# Mutational analysis of a nanobody against a DUF3052 domain-containing protein

The target is a DUF3052 domain-containing protein from Actinomycetes.

Target sequence: MPRTIAEKLQIRPNTEVLFGPSTPEQRALLDPLPEGVILVDGIDRDTSDVAVMFARNRDELDALLIGTFPLFTTPKAIWIGYPKGNKADINRDSIWERAEEVGWTLNGNVSLSDTWSSVRLKRQD

Starting nanobody, numbered sequentially along the chain: EVQLVESGGGLVQPGGSLTLSCAASGFTVSNYNMAWYRQAPGKKRELVAYITENGGTFYMKSVKGRFTISRDNAKNSVYLQMNSLRAEDTAVYYCAAFARSTAHFYWGQGTLVTVSS

A model of the two together, with the target as the first chain:
């Protein structure tokens, strides 16, 4: 059986997922969710198992990599969803380059839909 | 109702120094990650430096060693000390605040720095 998108992102049953503000289309990318999954917003919770956030352009990417993600303490997997194709200011290569500059590396990639992809971030140290 | 107001820009000669200030209202700067960006004519806006709510700092390679970001929580303000200024530092400088839980930004109006003989 092929794995669902949520399973590919390492979202497990009965866990919390830190999920940023999103459009209905972005939220639907995670369906179906495993049983008992709770989506939360706010890094203050310190209880999330996986984080999934979206960036559409370089400014939003910088906010995540430099501002938000360094504050995380609990997620075992941290994902950035980004637009596919020539519609966006950023792509996998530019995300990788920026991530390396600011103390992250990429260690996974999951297609979310025809129009969205994602990369997994890992601290360099 | 959130507002960031930059000040301290101006004309300065190469090798000179300038201090930019960013006063915040509508939120407490110590609860946010704060940054300086700049935009030179004809170029995209680029990150210069940031300071996290825990006081960690980061500088882009082009300014590291010359610029210092700092925060004064009592004045609800963020600063950029710019030393050894070069012509390529000429830009409009923007203060930005990153929402703690998401990739949302708040931006100031910008202050112009011109480095010219």
């Amino acid at each position: 059986m092929p794995r669902t998108i949520a399973e590919k992102l390492q979202i497990r049953p009965n866990t919390e997922v830190l999920f940023g503000p999103s459009t209905p289309e972005q939220r639907a990318l995670l369906d179906p969710l495993p049983e008992g999954v709770i989506l939360v917003d706010g890094i203050d919770r310190d209880t999330s198992d996986v984080a999934v956030m979206f960036a559409r352009n370089r400014d939003e990417l910088d906010a995540l990599l430099i501002g938000t993600f360094p504050l995380f303490t609990t997620p075992k997997a941290i994902w950035i969803g980004y637009p596919k194709g020539n519609k966006a200011d950023i792509n996998r290569d530019s995300i990788w380059e920026r991530a390396e500059e600011v103390g992250w590396t990429l260690n996974g990639n999951v297609s979310l839909s025809d129009t969205w992809s994602s990369v997994r971030l890992k601290r360099q140290d | 109702e959130v507002q960031l107001v930059e000040s301290g820009g101006g004309l300065v000669q190469p090798g000179g120094s300038l201090t930019l200030s960013c006063a915040a209202s509508g939120f407490t700067v110590s609860n946010y990650n704060m940054a300086w960006y700049r935009q030179a004519p004809g170029k995209k806006r680029e990150l210069v430096a940031y300071i996290t709510e825990n006081g960690g700092t980061f500088y882009m390679k082009s300014v590291k060693g010359r610029f210092t970001i700092s925060r004064d929580n009592a004045k609800n303000s963020v600063y950029l000390q710019m030393n050894s200024l070069r012509a390529e530092d000429t830009a409009v400088y923007y203060c930005a605040a990153f929402a703690r839980s998401t990739a949302h930004f708040y931006w100031g109006q910008g202050t112009l720095v011109t480095v010219s003989s």

All structures and effects on binding described here are computed predictions, not laboratory measurements.

## 1. F105I

Binder F105, in the CDR3 loop, rests against target helix residues D59 and A63. The F105I variant is predicted to be strongly beneficial and becomes the best design so far. I105 keeps only the D59 contact, while binder S101 now reaches target I43. The smaller, branched side chain may let the loop settle more favorably.

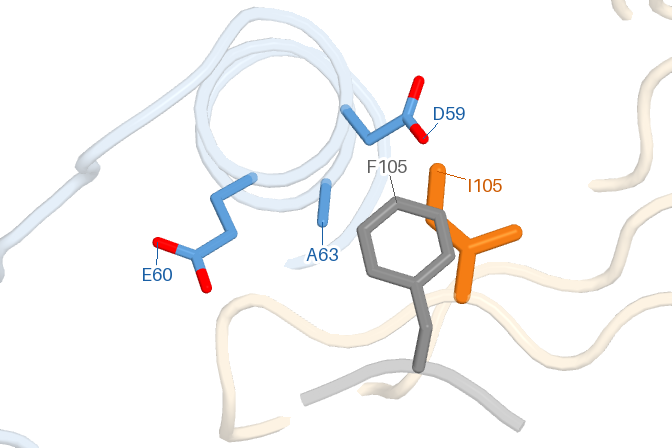
F105I, with the old side chain in gray, the new one in orange, and target D59, E60 and A63 in blue. The close-ups each come from a single predicted structure, whose polar contacts are dashed; the text follows the consensus of the predictions, so the two can differ.

## 2. R100Q

Binder R100 in CDR3 lies against target L71. With R100Q, the candidate is modelled to bind about as tightly as the best design so far, and is not kept. Glutamine retains the L71 contact and adds a backbone hydrogen bond to target T68, suggesting that the positive charge is dispensable.

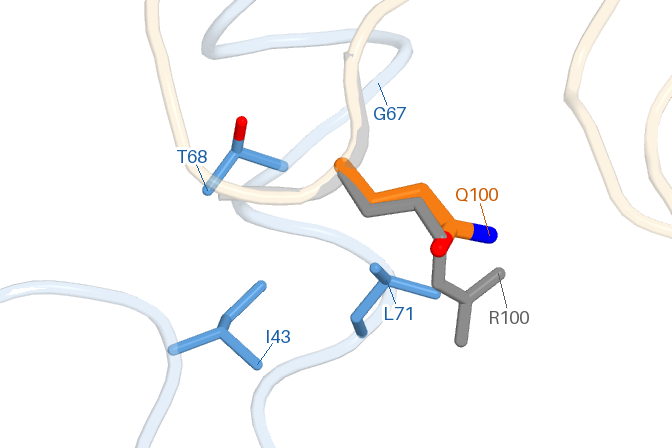
R100Q beside target I43, G67, T68 and L71.

## 3. S101I

Binder S101 in CDR3 touches target I43. Following S101I, the target is expected to be bound about as well as before, so serine stays. Isoleucine meets the same residue, and its extra hydrophobic surface apparently adds little.

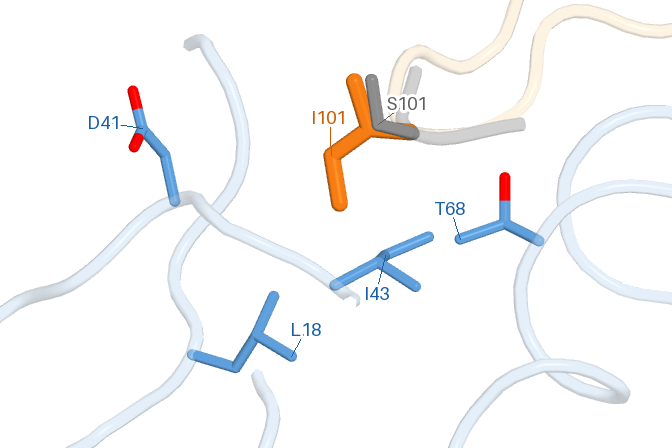
S101I with target L18, D41, I43 and T68.

## 4. R100N

This mutation shortens binder R100, which contacts target L71. Judged against the best design so far, R100N greatly diminishes predicted binding and is rejected. Asparagine touches target I43 instead of L71. The salt bridge from binder R45 to target D59 disappears, as do the contacts of binder Y50 and S101 with target V102 and I43, respectively. Since the longer glutamine is tolerated, insufficient reach is a likelier cause than lost charge.

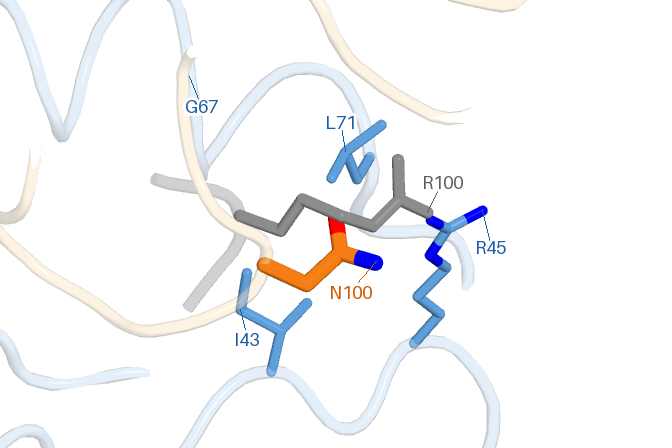
R100N near target I43, R45, G67 and L71.

## 5. A103S

Binder A103 in CDR3 sits against target helix residues E60 and L64. The prediction for A103S is a setback, and alanine stays. Serine keeps both contacts, but neighboring binder T102 loses target P21. A hydroxyl with no added nonpolar surface may be a poor match for the leucine.

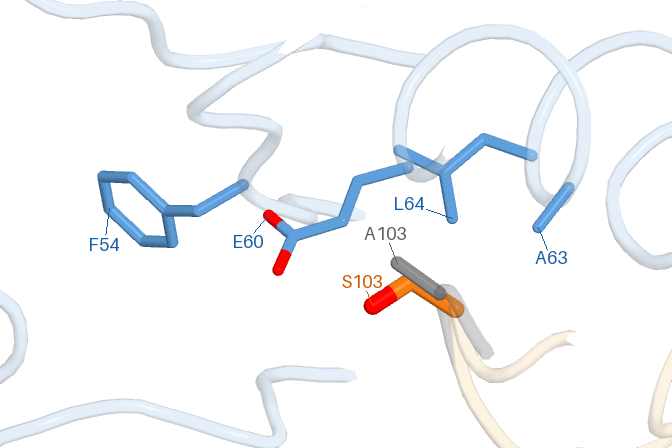
A103S with target F54, E60, A63 and L64.

## 6. S101L and A103T

Binder S101 contacts target I43, and binder A103 contacts target E60 and L64. Carrying S101L and A103T, the binder is expected to attach about as firmly as before, and the pair is not adopted. L101 touches target G42, I43 and F72 and forms a backbone hydrogen bond to T68. T103 keeps alanine's partners, and binder I105 gains target A63. The added contacts bring no evident benefit, although opposing effects could be cancelling.

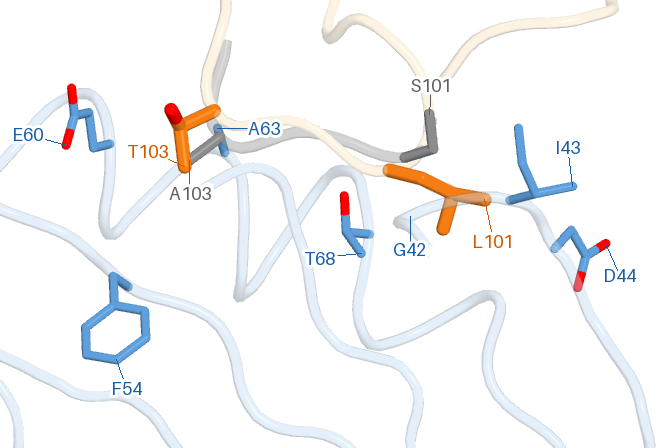
S101L and A103T among target G42, I43, D44, F54, E60, A63 and T68.

## 7. I105H

Binder I105 rests on target D59. The I105H variant is predicted to be severely detrimental and is discarded. The binder can no longer be placed reliably, so the histidine's contacts are unknown. Because both isoleucine and phenylalanine support a defined interface, the site probably prefers a nonpolar side chain despite the nearby aspartate.

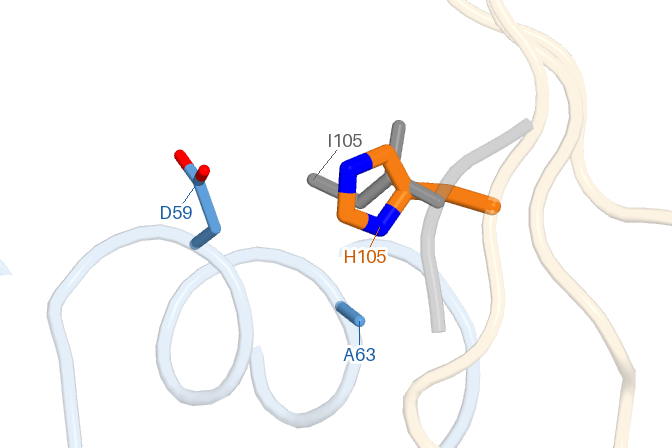
I105H beside target D59 and A63.

## 8. A99R and R100F

In CDR3, binder A99 only grazes target G67 and T68, while binder R100 contacts target L71. With A99R and R100F, the candidate is modelled as a far looser binder and is dropped. No dependable binding arrangement emerges. Arginine may be too large for position 99, but this candidate cannot separate the two mutations.

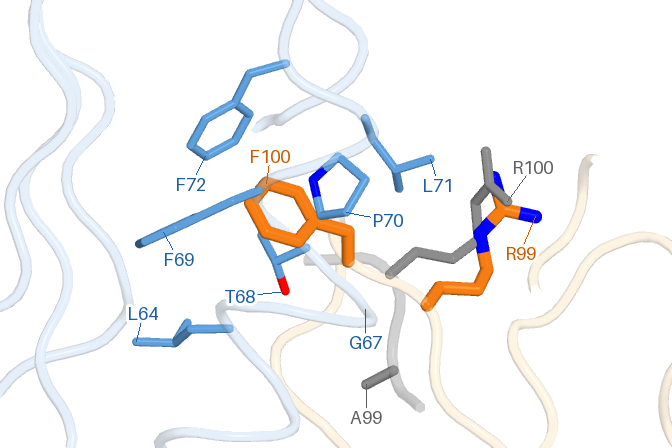
A99R and R100F laid onto the earlier design's pose, with target L64, G67, T68, F69, P70, L71 and F72.

## 9. F58N

Binder F58 in CDR2 leans on target helix residue V102. Following F58N, the target is predicted to be bound better, making this the best design so far. Asparagine only brushes target E101 and V102, so added contact does not explain the gain. A small polar residue may suit the vicinity of acidic E101 better than an aromatic ring.

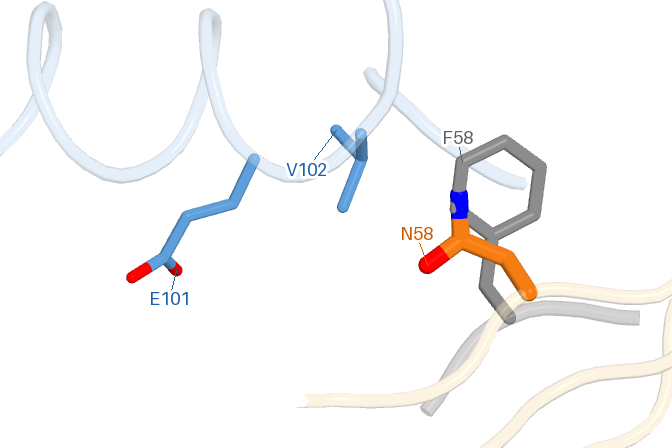
F58N near target E101 and V102.

## 10. Y50E

Binder Y50 in CDR2 covers target I66 and V102 and hydrogen-bonds to the V102 backbone. Relative to the best design so far, Y50E sharply reduces computed binding and is rejected. The binder's placement becomes uncertain. Glutamate probably fails because it replaces an aromatic ring with a charge beside hydrophobic residues.

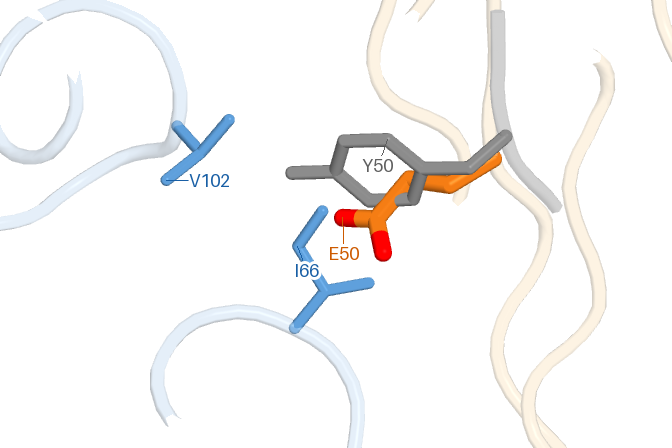
Y50E with target I66 and V102.

## 11. N33Y and F98P

Binder N33 in CDR1 hydrogen-bonds to the backbone of target I66, and binder F98 in CDR3 lies along target D62, A63, I66 and G67. Together, N33Y and F98P are a major predicted setback, and neither is kept. The modelled complex is too uncertain to assign contacts. Proline removes a broad aromatic surface and restricts the backbone, while tyrosine adds bulk, so either could be responsible.

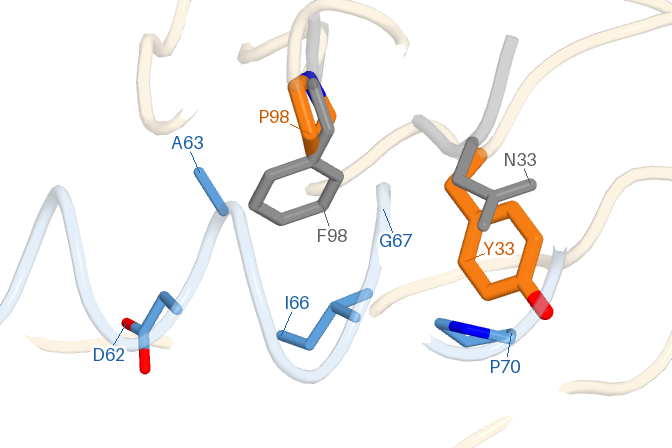
N33Y and F98P beside target D62, A63, I66, G67 and P70.

## 12. R100F and A103T

In the best design so far, binder R100 touches target L71, forms a salt bridge with D44 and makes a backbone hydrogen bond to T68. Binder A103 contacts target E60 and L64. Carrying R100F and A103T, the binder is expected to attach more firmly, and both mutations are carried forward.

F100 nestles among target G42, R45, T68, L71 and F72, while T103 retains only E60. Binder N33, L47 and Y50 gain target G67, I66 and P70, respectively. Binder K44 loses its salt bridge to target D89, Y50 its hydrogen bond to target V102, and F98 its contact with target D62. The ring's fit in a partly hydrophobic patch plausibly outweighs these losses, although neither mutation is tested alone.

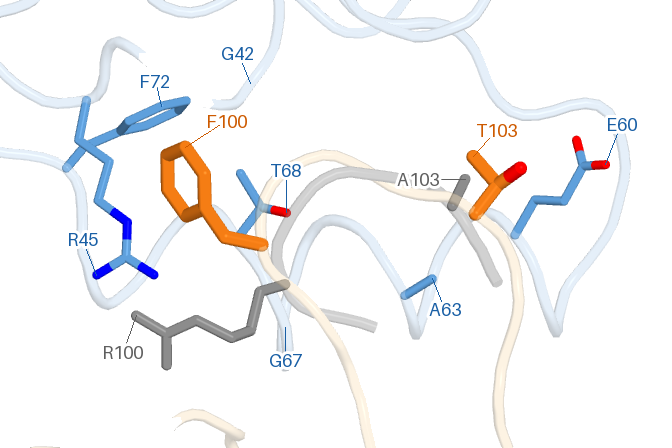
R100F and A103T among target G42, R45, E60, A63, G67, T68 and F72.

## 13. N33R

Binder N33 hydrogen-bonds to the target I66 backbone and touches G67. The computed verdict on N33R is detrimental, so asparagine stays. Arginine keeps the hydrogen bond and lies against target I66 and P70, and binder K44, F98 and F100 gain contacts. However, binder Y50 loses target P70, and binder E53 loses both target L71 and its salt bridge to target R45. The longer side chain seems to displace CDR2.

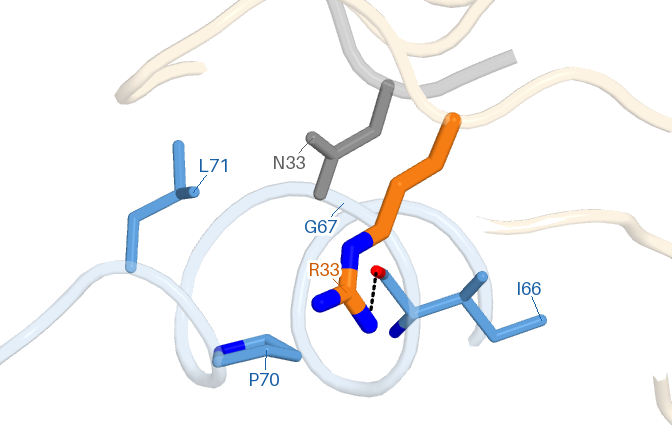
N33R near target I66, G67, P70 and L71.

## 14. N54K and N58V

In CDR2, binder N54 lightly touches target L71, and binder N58 skims target E101 and V102. With N54K and N58V, the candidate is modelled to bind far more loosely and is discarded. K54 meets target D44, V58 has no stable partner, and the binder shifts. Binder N33 loses target G67, Y50 loses target P70, and E53 loses its salt bridge. Either mutation could be drawing the binder away from these contacts.

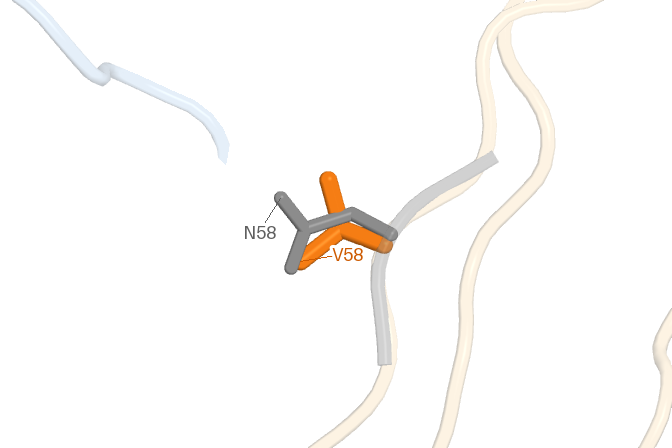
N58V, with the old binder laid onto the new pose and no target residue close enough to draw.

## 15. N33F and F100Q

Binder N33 engages target I66 and G67, while binder F100 contacts target G42, R45, T68, L71 and F72. Following N33F and F100Q, the target is predicted to be bound much worse, and the pair is rejected. F33 touches target I66 and P70 without the hydrogen bond, and Q100 reaches only target I43 and L71. Binder K44 and T102 gain polar contacts, but Y50 and E53 suffer the same losses as with N33R. Bulk at 33 and removal of the ring at 100 may both contribute.

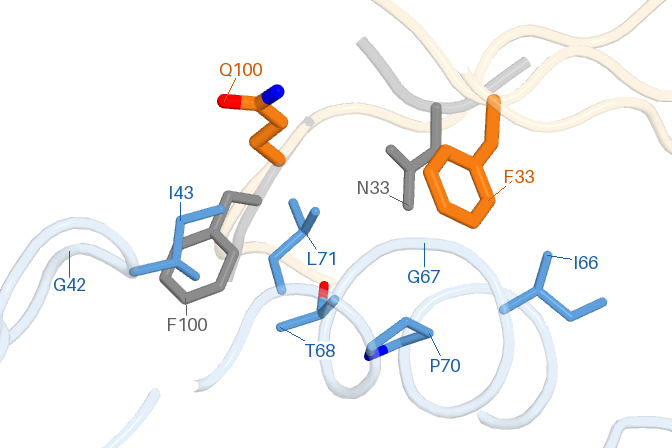
N33F and F100Q with target G42, I43, I66, G67, T68, P70 and L71.

## 16. S101G

Binder S101 now touches target G42 and makes a backbone hydrogen bond to T68. Against the best design so far, S101G confers essentially no change in predicted binding, and serine is retained. Glycine loses the G42 contact but keeps the hydrogen bond, consistent with the side chain mattering little here.

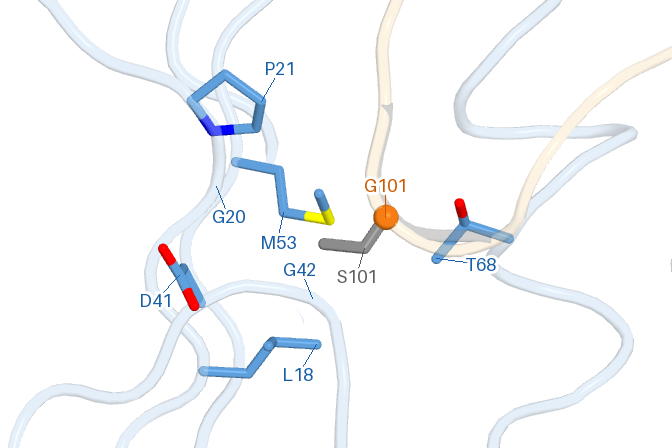
S101G among target L18, G20, P21, D41, G42, M53 and T68.

## 17. A99R

Binder A99 makes only marginal contact with target G67 and T68. A99R amounts to a large predicted setback and is not kept. Arginine finds no lasting partner, and the binder sits differently on the target. Position 99 probably lacks room for a long, charged side chain, which could also account for candidate 8.

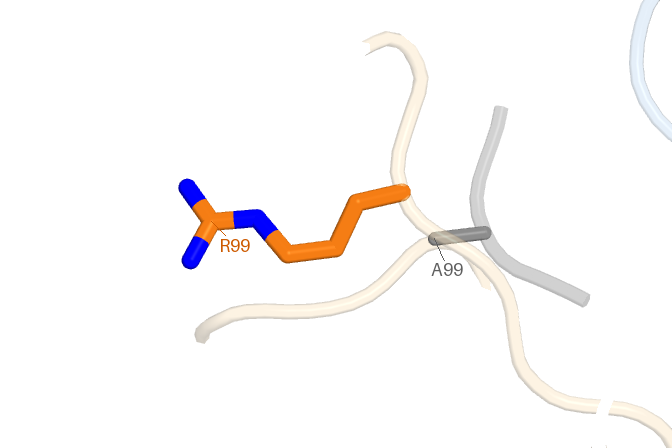
A99R, with no target residue near enough to be shown.

## 18. T52E and T103V

Binder T52 in CDR2 grazes target P70 and L71, and binder T103 contacts target E60. Carrying T52E and T103V, the binder is expected to attach much less firmly, and both are dropped. E52 makes no consistent contact, while V103 touches target E60 and L64. Binder N33 and Y50 lose target G67 and P70, respectively. An unpaired charge near a hydrophobic surface is a plausible cause, but valine's role is unresolved.

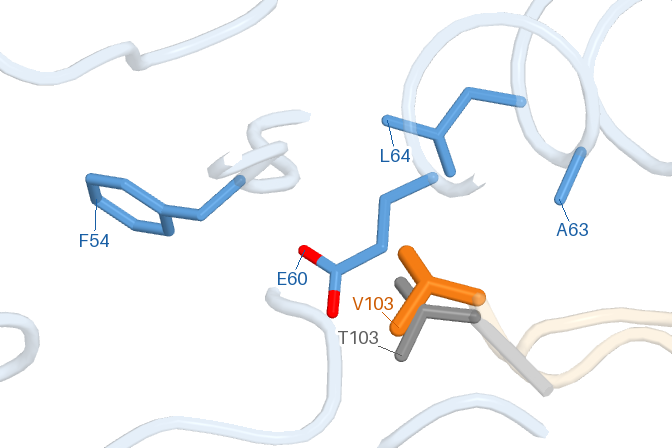
T103V beside target F54, E60, A63 and L64.

## Final design and the target's preferences

The best design overall is candidate 12, which carries F58N, R100F, A103T and F105I and is predicted to bind far better than the starting nanobody.

Final sequence: EVQLVESGGGLVQPGGSLTLSCAASGFTVSNYNMAWYRQAPGKKRELVAYITENGGTNYMKSVKGRFTISRDNAKNSVYLQMNSLRAEDTAVYYCAAFAFSTTHIYWGQGTLVTVSS

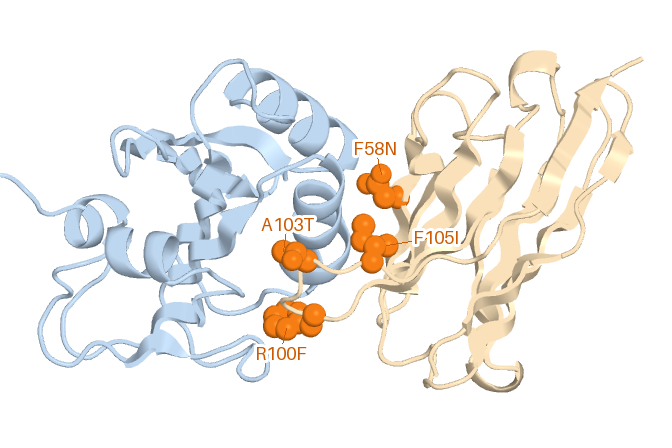
The final complex, with the target in pale blue, the binder in pale orange and side chains that differ from the start as orange spheres.

The confidently modelled interface centers on the largely helical target stretch from D59 to F72. In CDR3, the predictions favor nonpolar side chains: isoleucine at 105 against target D59 and A63, and phenylalanine at 98 over target A63, I66 and G67. They also favor phenylalanine at 100 beside target L71 and F72, in combination with threonine at 103. Position 101 tolerates varied side chains, probably because its hydrogen bond uses the backbone.

Elsewhere, the predictions favor a compact asparagine at 33 bonded to the target I66 backbone, tyrosine at 50 over target I66, P70 and V102, and asparagine over phenylalanine at 58. Binder Y37 and E53, neither of them varied, supply polar links to target D62 and R45, respectively.

The predictions disfavor arginine at 33 or 99, glutamate at 50, asparagine at 100, serine at 103 and histidine at 105. Aromatic residues at 33, proline at 98 and new charges at 52 or 54 are also suspect, though seen only in paired mutations. Overall, they favor well-fitted nonpolar surface over added charge.